# Side-chain substitutions in a minibinder against a Rieske domain

A phenylalanine projected from a loop at the binding site of the target, a Rieske domain-containing protein from Bradyrhizobium. Facing it was the four-stranded sheet of a 68-residue minibinder. All structures were computed, and every effect on binding was judged from the predicted interface rather than measured.

Target sequence: MTTTTTSWKHLCAAAKLREGEPLGFTVDELRIGLYKIDDEIFATDDVCPHAFALLSTGFIEGHVVECPLHGAMFDVRNGECHAGDYDDIRVFPVEVRDGEVYVNIDGAAAA

Starting binder: QNRLRLFAIIEKPDGIVVVVNLAQRGDKIKFYAYAMKGNRVLSEYEYKVKSEEEGIRLYNELVKKFSQ

Backbone model:
Amino acid sequence: MTTTTTSWKHLCAAAKLREGEPLGFTVDELRIGLYKIDDEIFATDDVCPHAFALLSTGFIEGHVVECPLHGAMFDVRNGECHAGDYDDIRVFPVEVRDGEVYVNIDGAAAA
Amino acid sequence: QNRLRLFAIIEKPDGIVVVVNLAQRGDKIKFYAYAMKGNRVLSEYEYKVKSEEEGIRLYNELVKKFSQ
């Protein structure tokens, strides 16, 4: 087993999430963006690679979040940058347990 | 489509940055102010505004306030 229970951090009740309305959370030393799309929940880095912009404060269309500063676009499913000269962002495993959302901070992946 | 994007980055002492961001897409308005040091978010506030005009007025007020 590659996942440990100490790596899973609670973020919020699943009922707090609304379709297409991202939320941002500070967990340990990380900032995590959380997205609900078509009843699926995704988690990514929240700080845009360019600087100072929080992706969770931007708008999402489909599975793509647009950075509010320079309009860089990232697919929240895999972290891939679709527009602009930015690095991909990390994505994190998500689980819903008894209606509560958890993210695995050690399980990060990049596109 | 209705698009508005105002984004201010205001440098403070000790490596702290204050961001003020007003954005509109269609009938949705998002308005945030937050402080960061490096990639660490120190504080964050979401402002509920009822109109573009109210948003722009508050944006200008906050940018002026935080720039002092």

That phenylalanine, target Phe52, met binder Ile9, Val17, Tyr34 and Met36. A second ring, target Phe59, met binder Ala23, Arg25 and Lys30. Each mutant was made from the current lead, initially the starting binder, and all substitutions were in the binder.

## Phe7Leu/Met36Ile

This mutant was predicted to engage the target less strongly than the starting binder. In strand 1, Phe7 had covered target Ala53, Pro68 and Leu69, whereas the smaller leucine missed Ala53. In strand 3, Ile36 kept methionine's contacts with target Val47 and Phe52. Reduced coverage was a plausible cause, although neither substitution was isolated here.

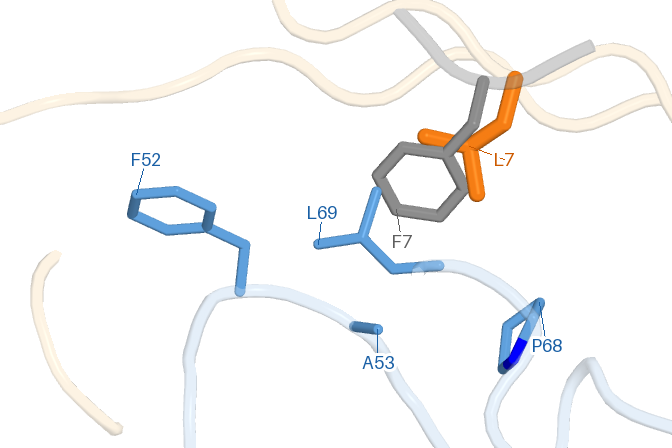
Phe7Leu near target Ala53, Pro68 and Leu69, with the old side chain gray, the new one orange and target residues blue. Only one of the repeated predictions is pictured each time, with dashes for its possible hydrogen bonds; a bond that most other predictions lack is treated as absent in the text.

## Phe7Leu/Arg25Asn

Predicted affinity fell sharply. This time Leu7 reached target Ala53 and Leu69 but missed Pro68. In strand 2, the short, neutral Asn25 still touched target Phe59 but lost arginine's salt bridge to Glu66. Both losses may have contributed.

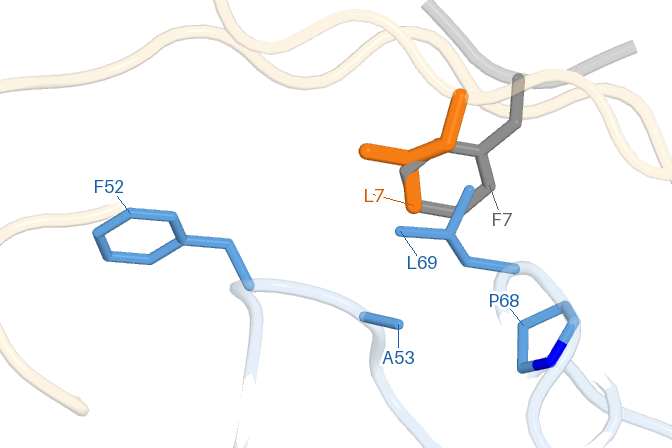
Phe7Leu beside target Ala53, Pro68 and Leu69.

## Ala23Gln

The computed verdict was a gain, and this mutant became the current lead. Alanine, in strand 2, had touched only target Phe59. Glutamine kept that contact, reached Pro68 and hydrogen-bonded to the Thr57 backbone, while binder Lys28 also settled against Phe59. The longer side chain probably filled space that alanine had left open.

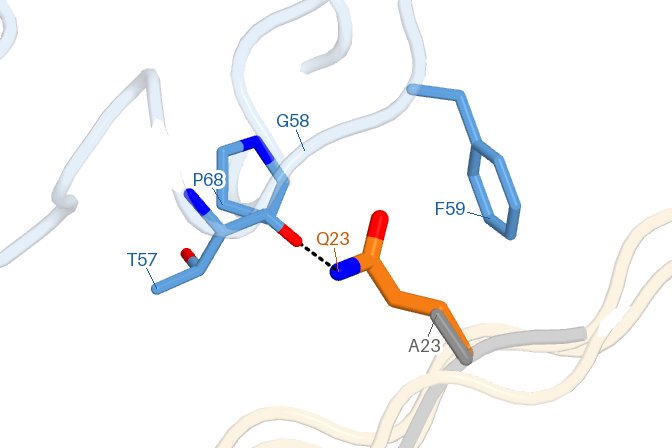
Ala23Gln among target Thr57, Phe59 and Pro68.

## Val17Glu/Lys30Arg

Against the current lead, this mutant ranked lower for predicted binding. Arg30, in strand 3, preserved lysine's contact with target Phe59 and hydrogen bond to the Gly58 backbone, while its packing shifted from Gly58 to Thr57. Glu17, in strand 2, still touched target Phe52, but placing a carboxylate against a nonpolar ring may have been costly.

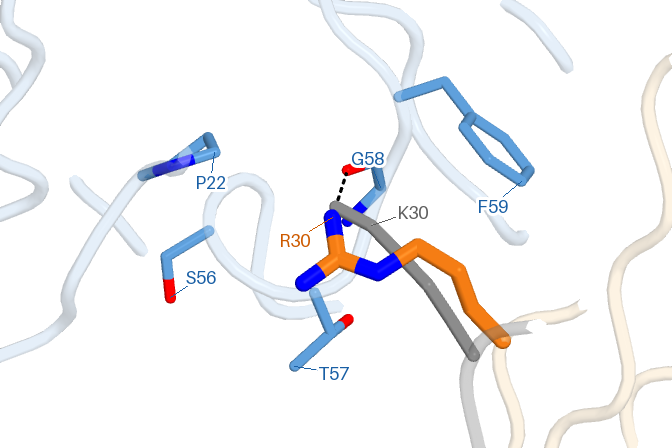
Lys30Arg near target Thr57, Gly58 and Phe59.

## Lys28Arg/Tyr32Phe

Modelled binding was essentially flat. Both strand 3 residues kept their partners, Arg28 lying against target Phe59 and Phe32 against Thr57. These conservative substitutions preserved a long cationic chain and an aromatic ring, respectively.

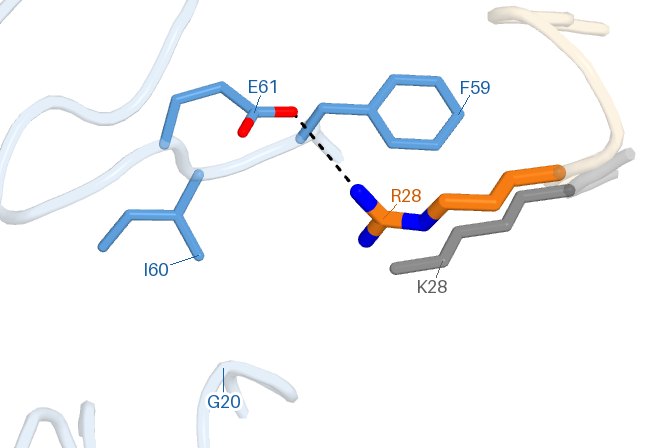
Lys28Arg beside target Phe59 and Glu61.

## Ile9Val/Arg40Phe

Built from the current lead, this mutant was the weaker predicted binder. Val9, in strand 1, still met target Phe52, with one carbon fewer than isoleucine. In strand 4, Arg40 had no steady partner in this comparison, and phenylalanine gained one in target Thr26. The contacts did not explain the decline.

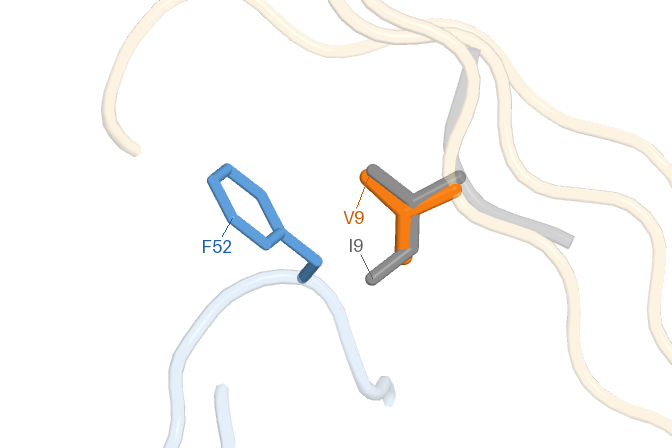
Ile9Val beside target Phe52.

## Tyr32Phe

This mutant was expected to engage the target about as strongly as the current lead. Either ring rested on target Thr57, suggesting that the hydroxyl contributed little. Elsewhere, binder Arg40 formed a salt bridge with target Glu29.

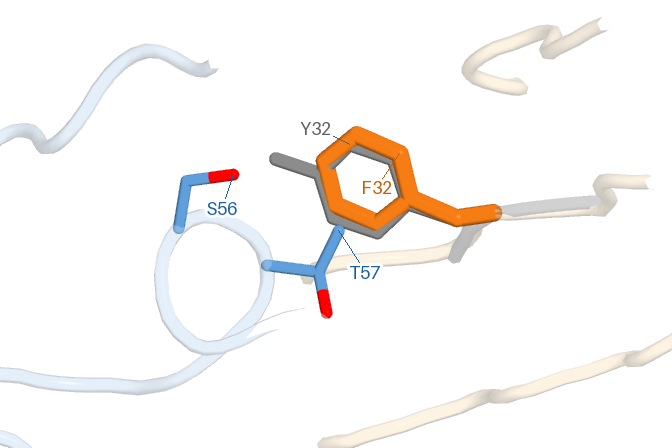
Tyr32Phe near target Ser56 and Thr57.

## Arg25Lys

Predicted affinity stayed about the same. Lysine kept the contact with target Phe59 and paired with Glu61 in place of Glu66. Nearby, binder Gln23 switched its backbone partner from target Thr57 to Pro68, and binder Asn21 and Lys30 gained hydrogen bonds. A long, positive side chain apparently could use either glutamate.

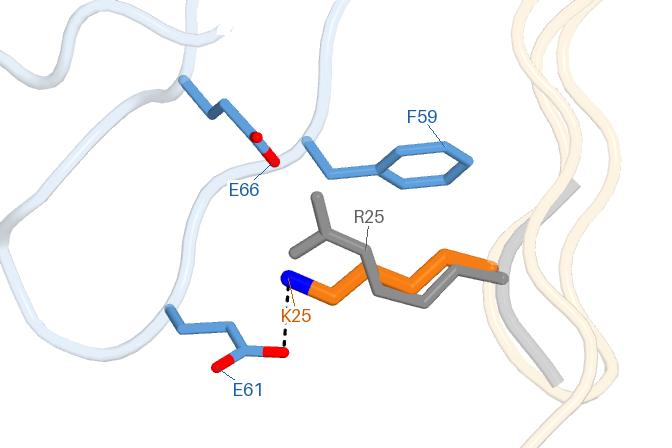
Arg25Lys with target Phe59, Glu61 and Glu66.

## Arg3Phe/Lys28Arg

The computed verdict was neutral. In strand 1, Arg3 had formed a salt bridge with target Glu66, whereas phenylalanine found no lasting partner. Arg28 maintained the contact with target Phe59. The bridge seemed dispensable, perhaps because binder Arg5 and Arg25 also paired with Glu66.

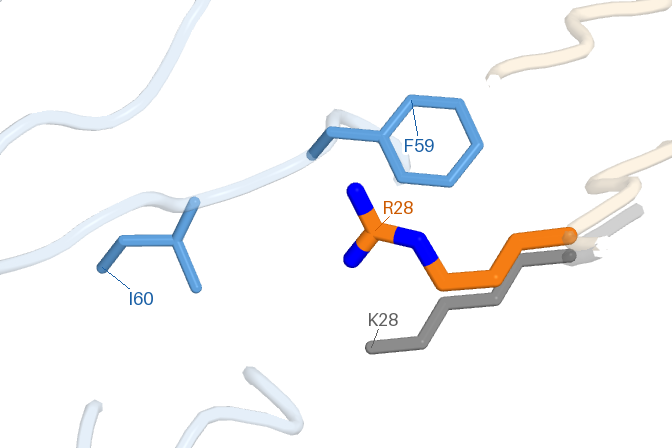
Lys28Arg near target Phe59 and Ile60.

## Lys28Arg

On its own, this substitution ranked level with the current lead for predicted binding. Arginine lay against target Phe59 as lysine had, and its guanidinium group offered no evident advantage.

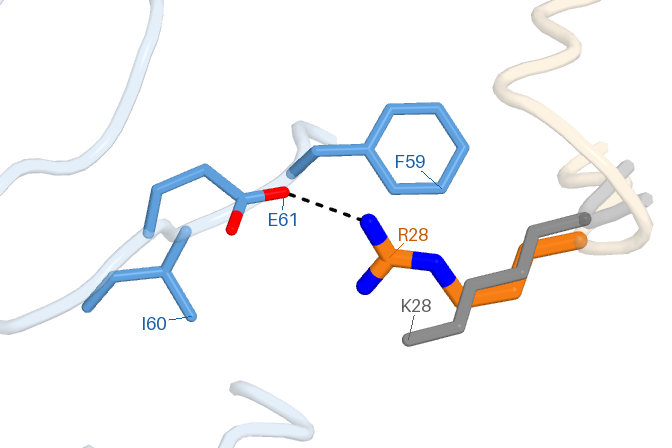
Lys28Arg alongside target Phe59, Ile60 and Glu61.

## Glu44Arg

Modelled binding went down. Glu44, in strand 4, had formed a salt bridge with target Arg31, whereas arginine only grazed Thr57. Binder Met36 and Asn39 also lost contact with target Val47. Repulsion between the two arginines may have disturbed this edge of the sheet.

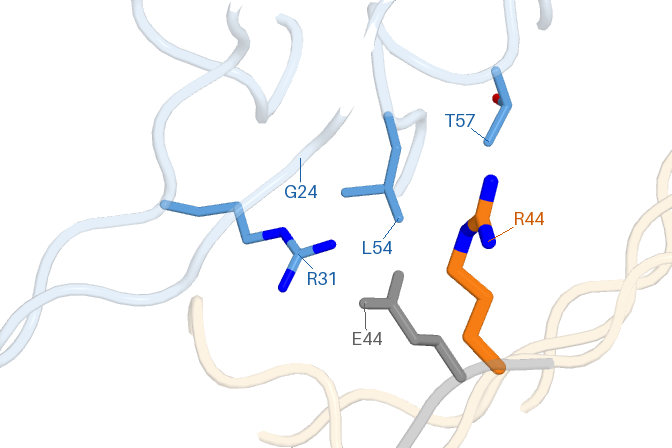
Glu44Arg near target Arg31, Leu54 and Thr57.

## Asn39Arg/Glu44Ile

This mutant was the stronger predicted binder and became the current lead, retaining Gln23. Arg39, in a loop, rested on target Val47 as asparagine had. Ile44 gave up the salt bridge and only brushed target Arg31, Leu54 and Thr57. The contacts did not account for the gain, and neither substitution could be credited alone. Still, the bridge was evidently expendable, suggesting that the earlier Arg44 had suffered from its positive charge.

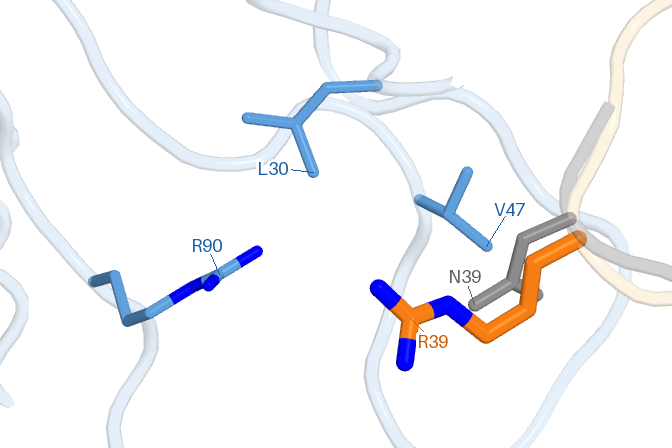
Asn39Arg near target Leu30, Val47 and Arg90.

## Glu11Pro/Lys64Arg

The model had this mutant engaging the target about as strongly as the current lead. Neither position 11 in strand 1 nor position 64 in the helix made steady target contact before or after, consistent with the unchanged outcome.

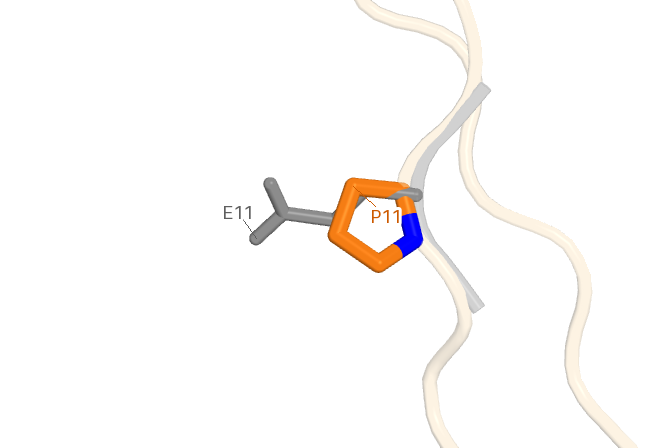
Glu11Pro, with no target residue close enough to be drawn.

## Gln23Leu/Val41Leu

Predicted affinity held roughly steady. Leu23 kept the contacts with target Phe59 and Pro68 but could not hydrogen-bond to Thr57, while binder Lys30 gained a bond to the target Ser56 backbone. In strand 4, Leu41 met target Arg31 and Leu54 as valine had. Glutamine's earlier benefit may therefore have owed more to size than polarity.

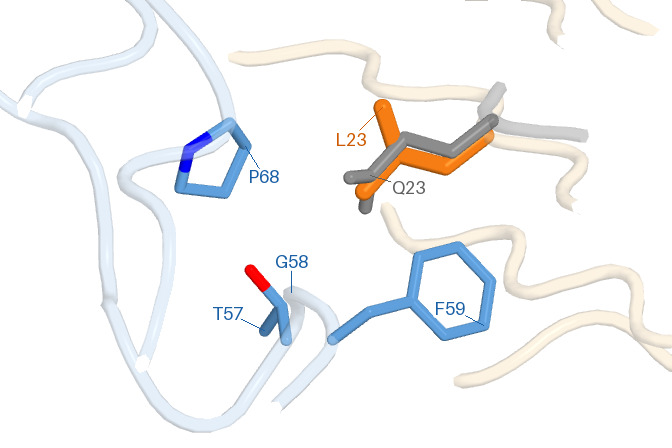
Gln23Leu among target Thr57, Phe59 and Pro68.

## Val19Trp/Gly38Trp

The computed verdict was a large loss. Val19 in strand 2 and Gly38 in a loop had both just grazed target Phe52. Trp19 now pressed against that ring, while Trp38 remained marginal. Binder Ile9 and Val17 lost Phe52, and Phe7 lost target Ala53, so the bulky indoles probably crowded out existing packing.

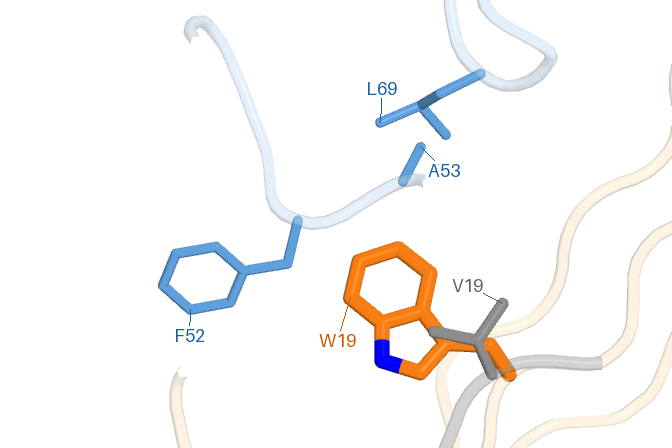
Val19Trp near target Phe52, Ala53 and Leu69.

## Arg3Tyr/Tyr34Glu

This mutant ranked below the current lead for predicted binding. Position 3 gave up only a glancing contact with target Glu66. In strand 3, Glu34 still touched target Leu54 but lost tyrosine's hydrogen bonds to the Phe52 and Leu54 backbone. That was the likelier cause, and new contacts from binder Ile9, Val19 and Asn21 apparently did not compensate.

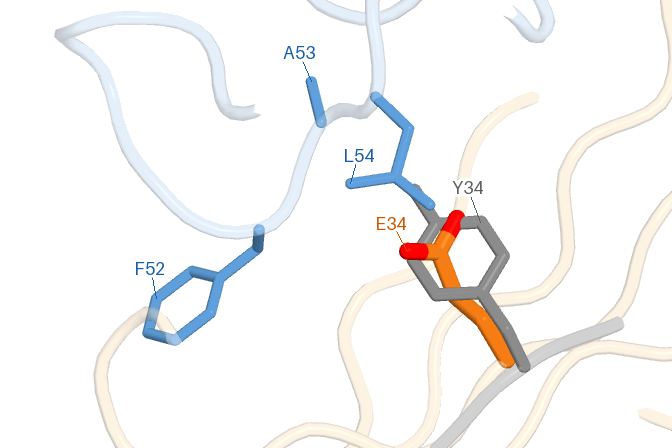
Tyr34Glu beside target Phe52, Ala53 and Leu54.

## Phe7Leu

Modelled binding dropped with this single substitution. Leucine kept target Pro68 and Leu69 but missed Ala53. Binder Arg5 lost Pro68 and Gln23 lost its Thr57 hydrogen bond, although Ile9, Asn21 and Lys30 gained contacts. In no mutant had Leu7 reached all three of phenylalanine's partners, suggesting that this patch needed the broader ring.

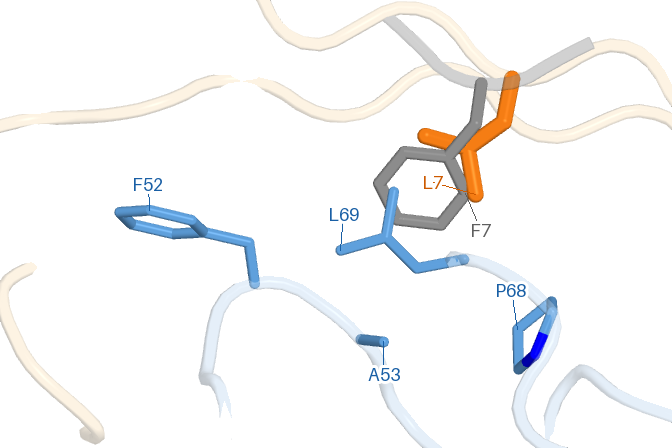
Phe7Leu with target Phe52, Ala53, Pro68 and Leu69.

## The final design

The best design was Ala23Gln/Asn39Arg/Glu44Ile, which had a confidently modelled interface and ranked above the starting binder for predicted binding.

Final binder: QNRLRLFAIIEKPDGIVVVVNLQQRGDKIKFYAYAMKGRRVLSIYEYKVKSEEEGIRLYNELVKKFSQ

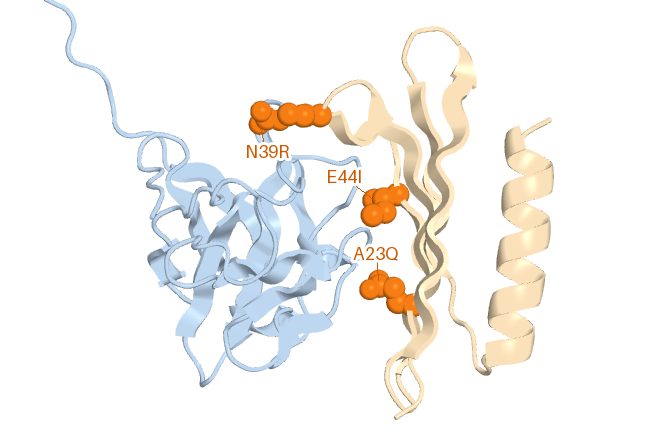
The final complex, with the target pale blue, the binder pale orange and side chains that differ from the start as orange spheres.

## What the target wanted from a binder

The predictions favored an aromatic ring at binder position 7, spanning target Ala53, Pro68 and Leu69, and a side chain of glutamine's or leucine's size at 23, reaching target Phe59 and Pro68. Arginine or lysine at 25 linked Phe59 to a target glutamate. Binder positions 28 and 32 accepted conservative substitutions.

On evidence from paired substitutions, the predictions also favored Tyr34 for its backbone hydrogen bonds, moderately sized nonpolar residues at 9, 17 and 19 around target Phe52, and Arg39 together with Ile44.

The clearest things to avoid were leucine at 7 and arginine at 44, opposite target Arg31. Less certainly, the predictions disfavored asparagine at 25 and either acidic residues or tryptophans crowded around target Phe52.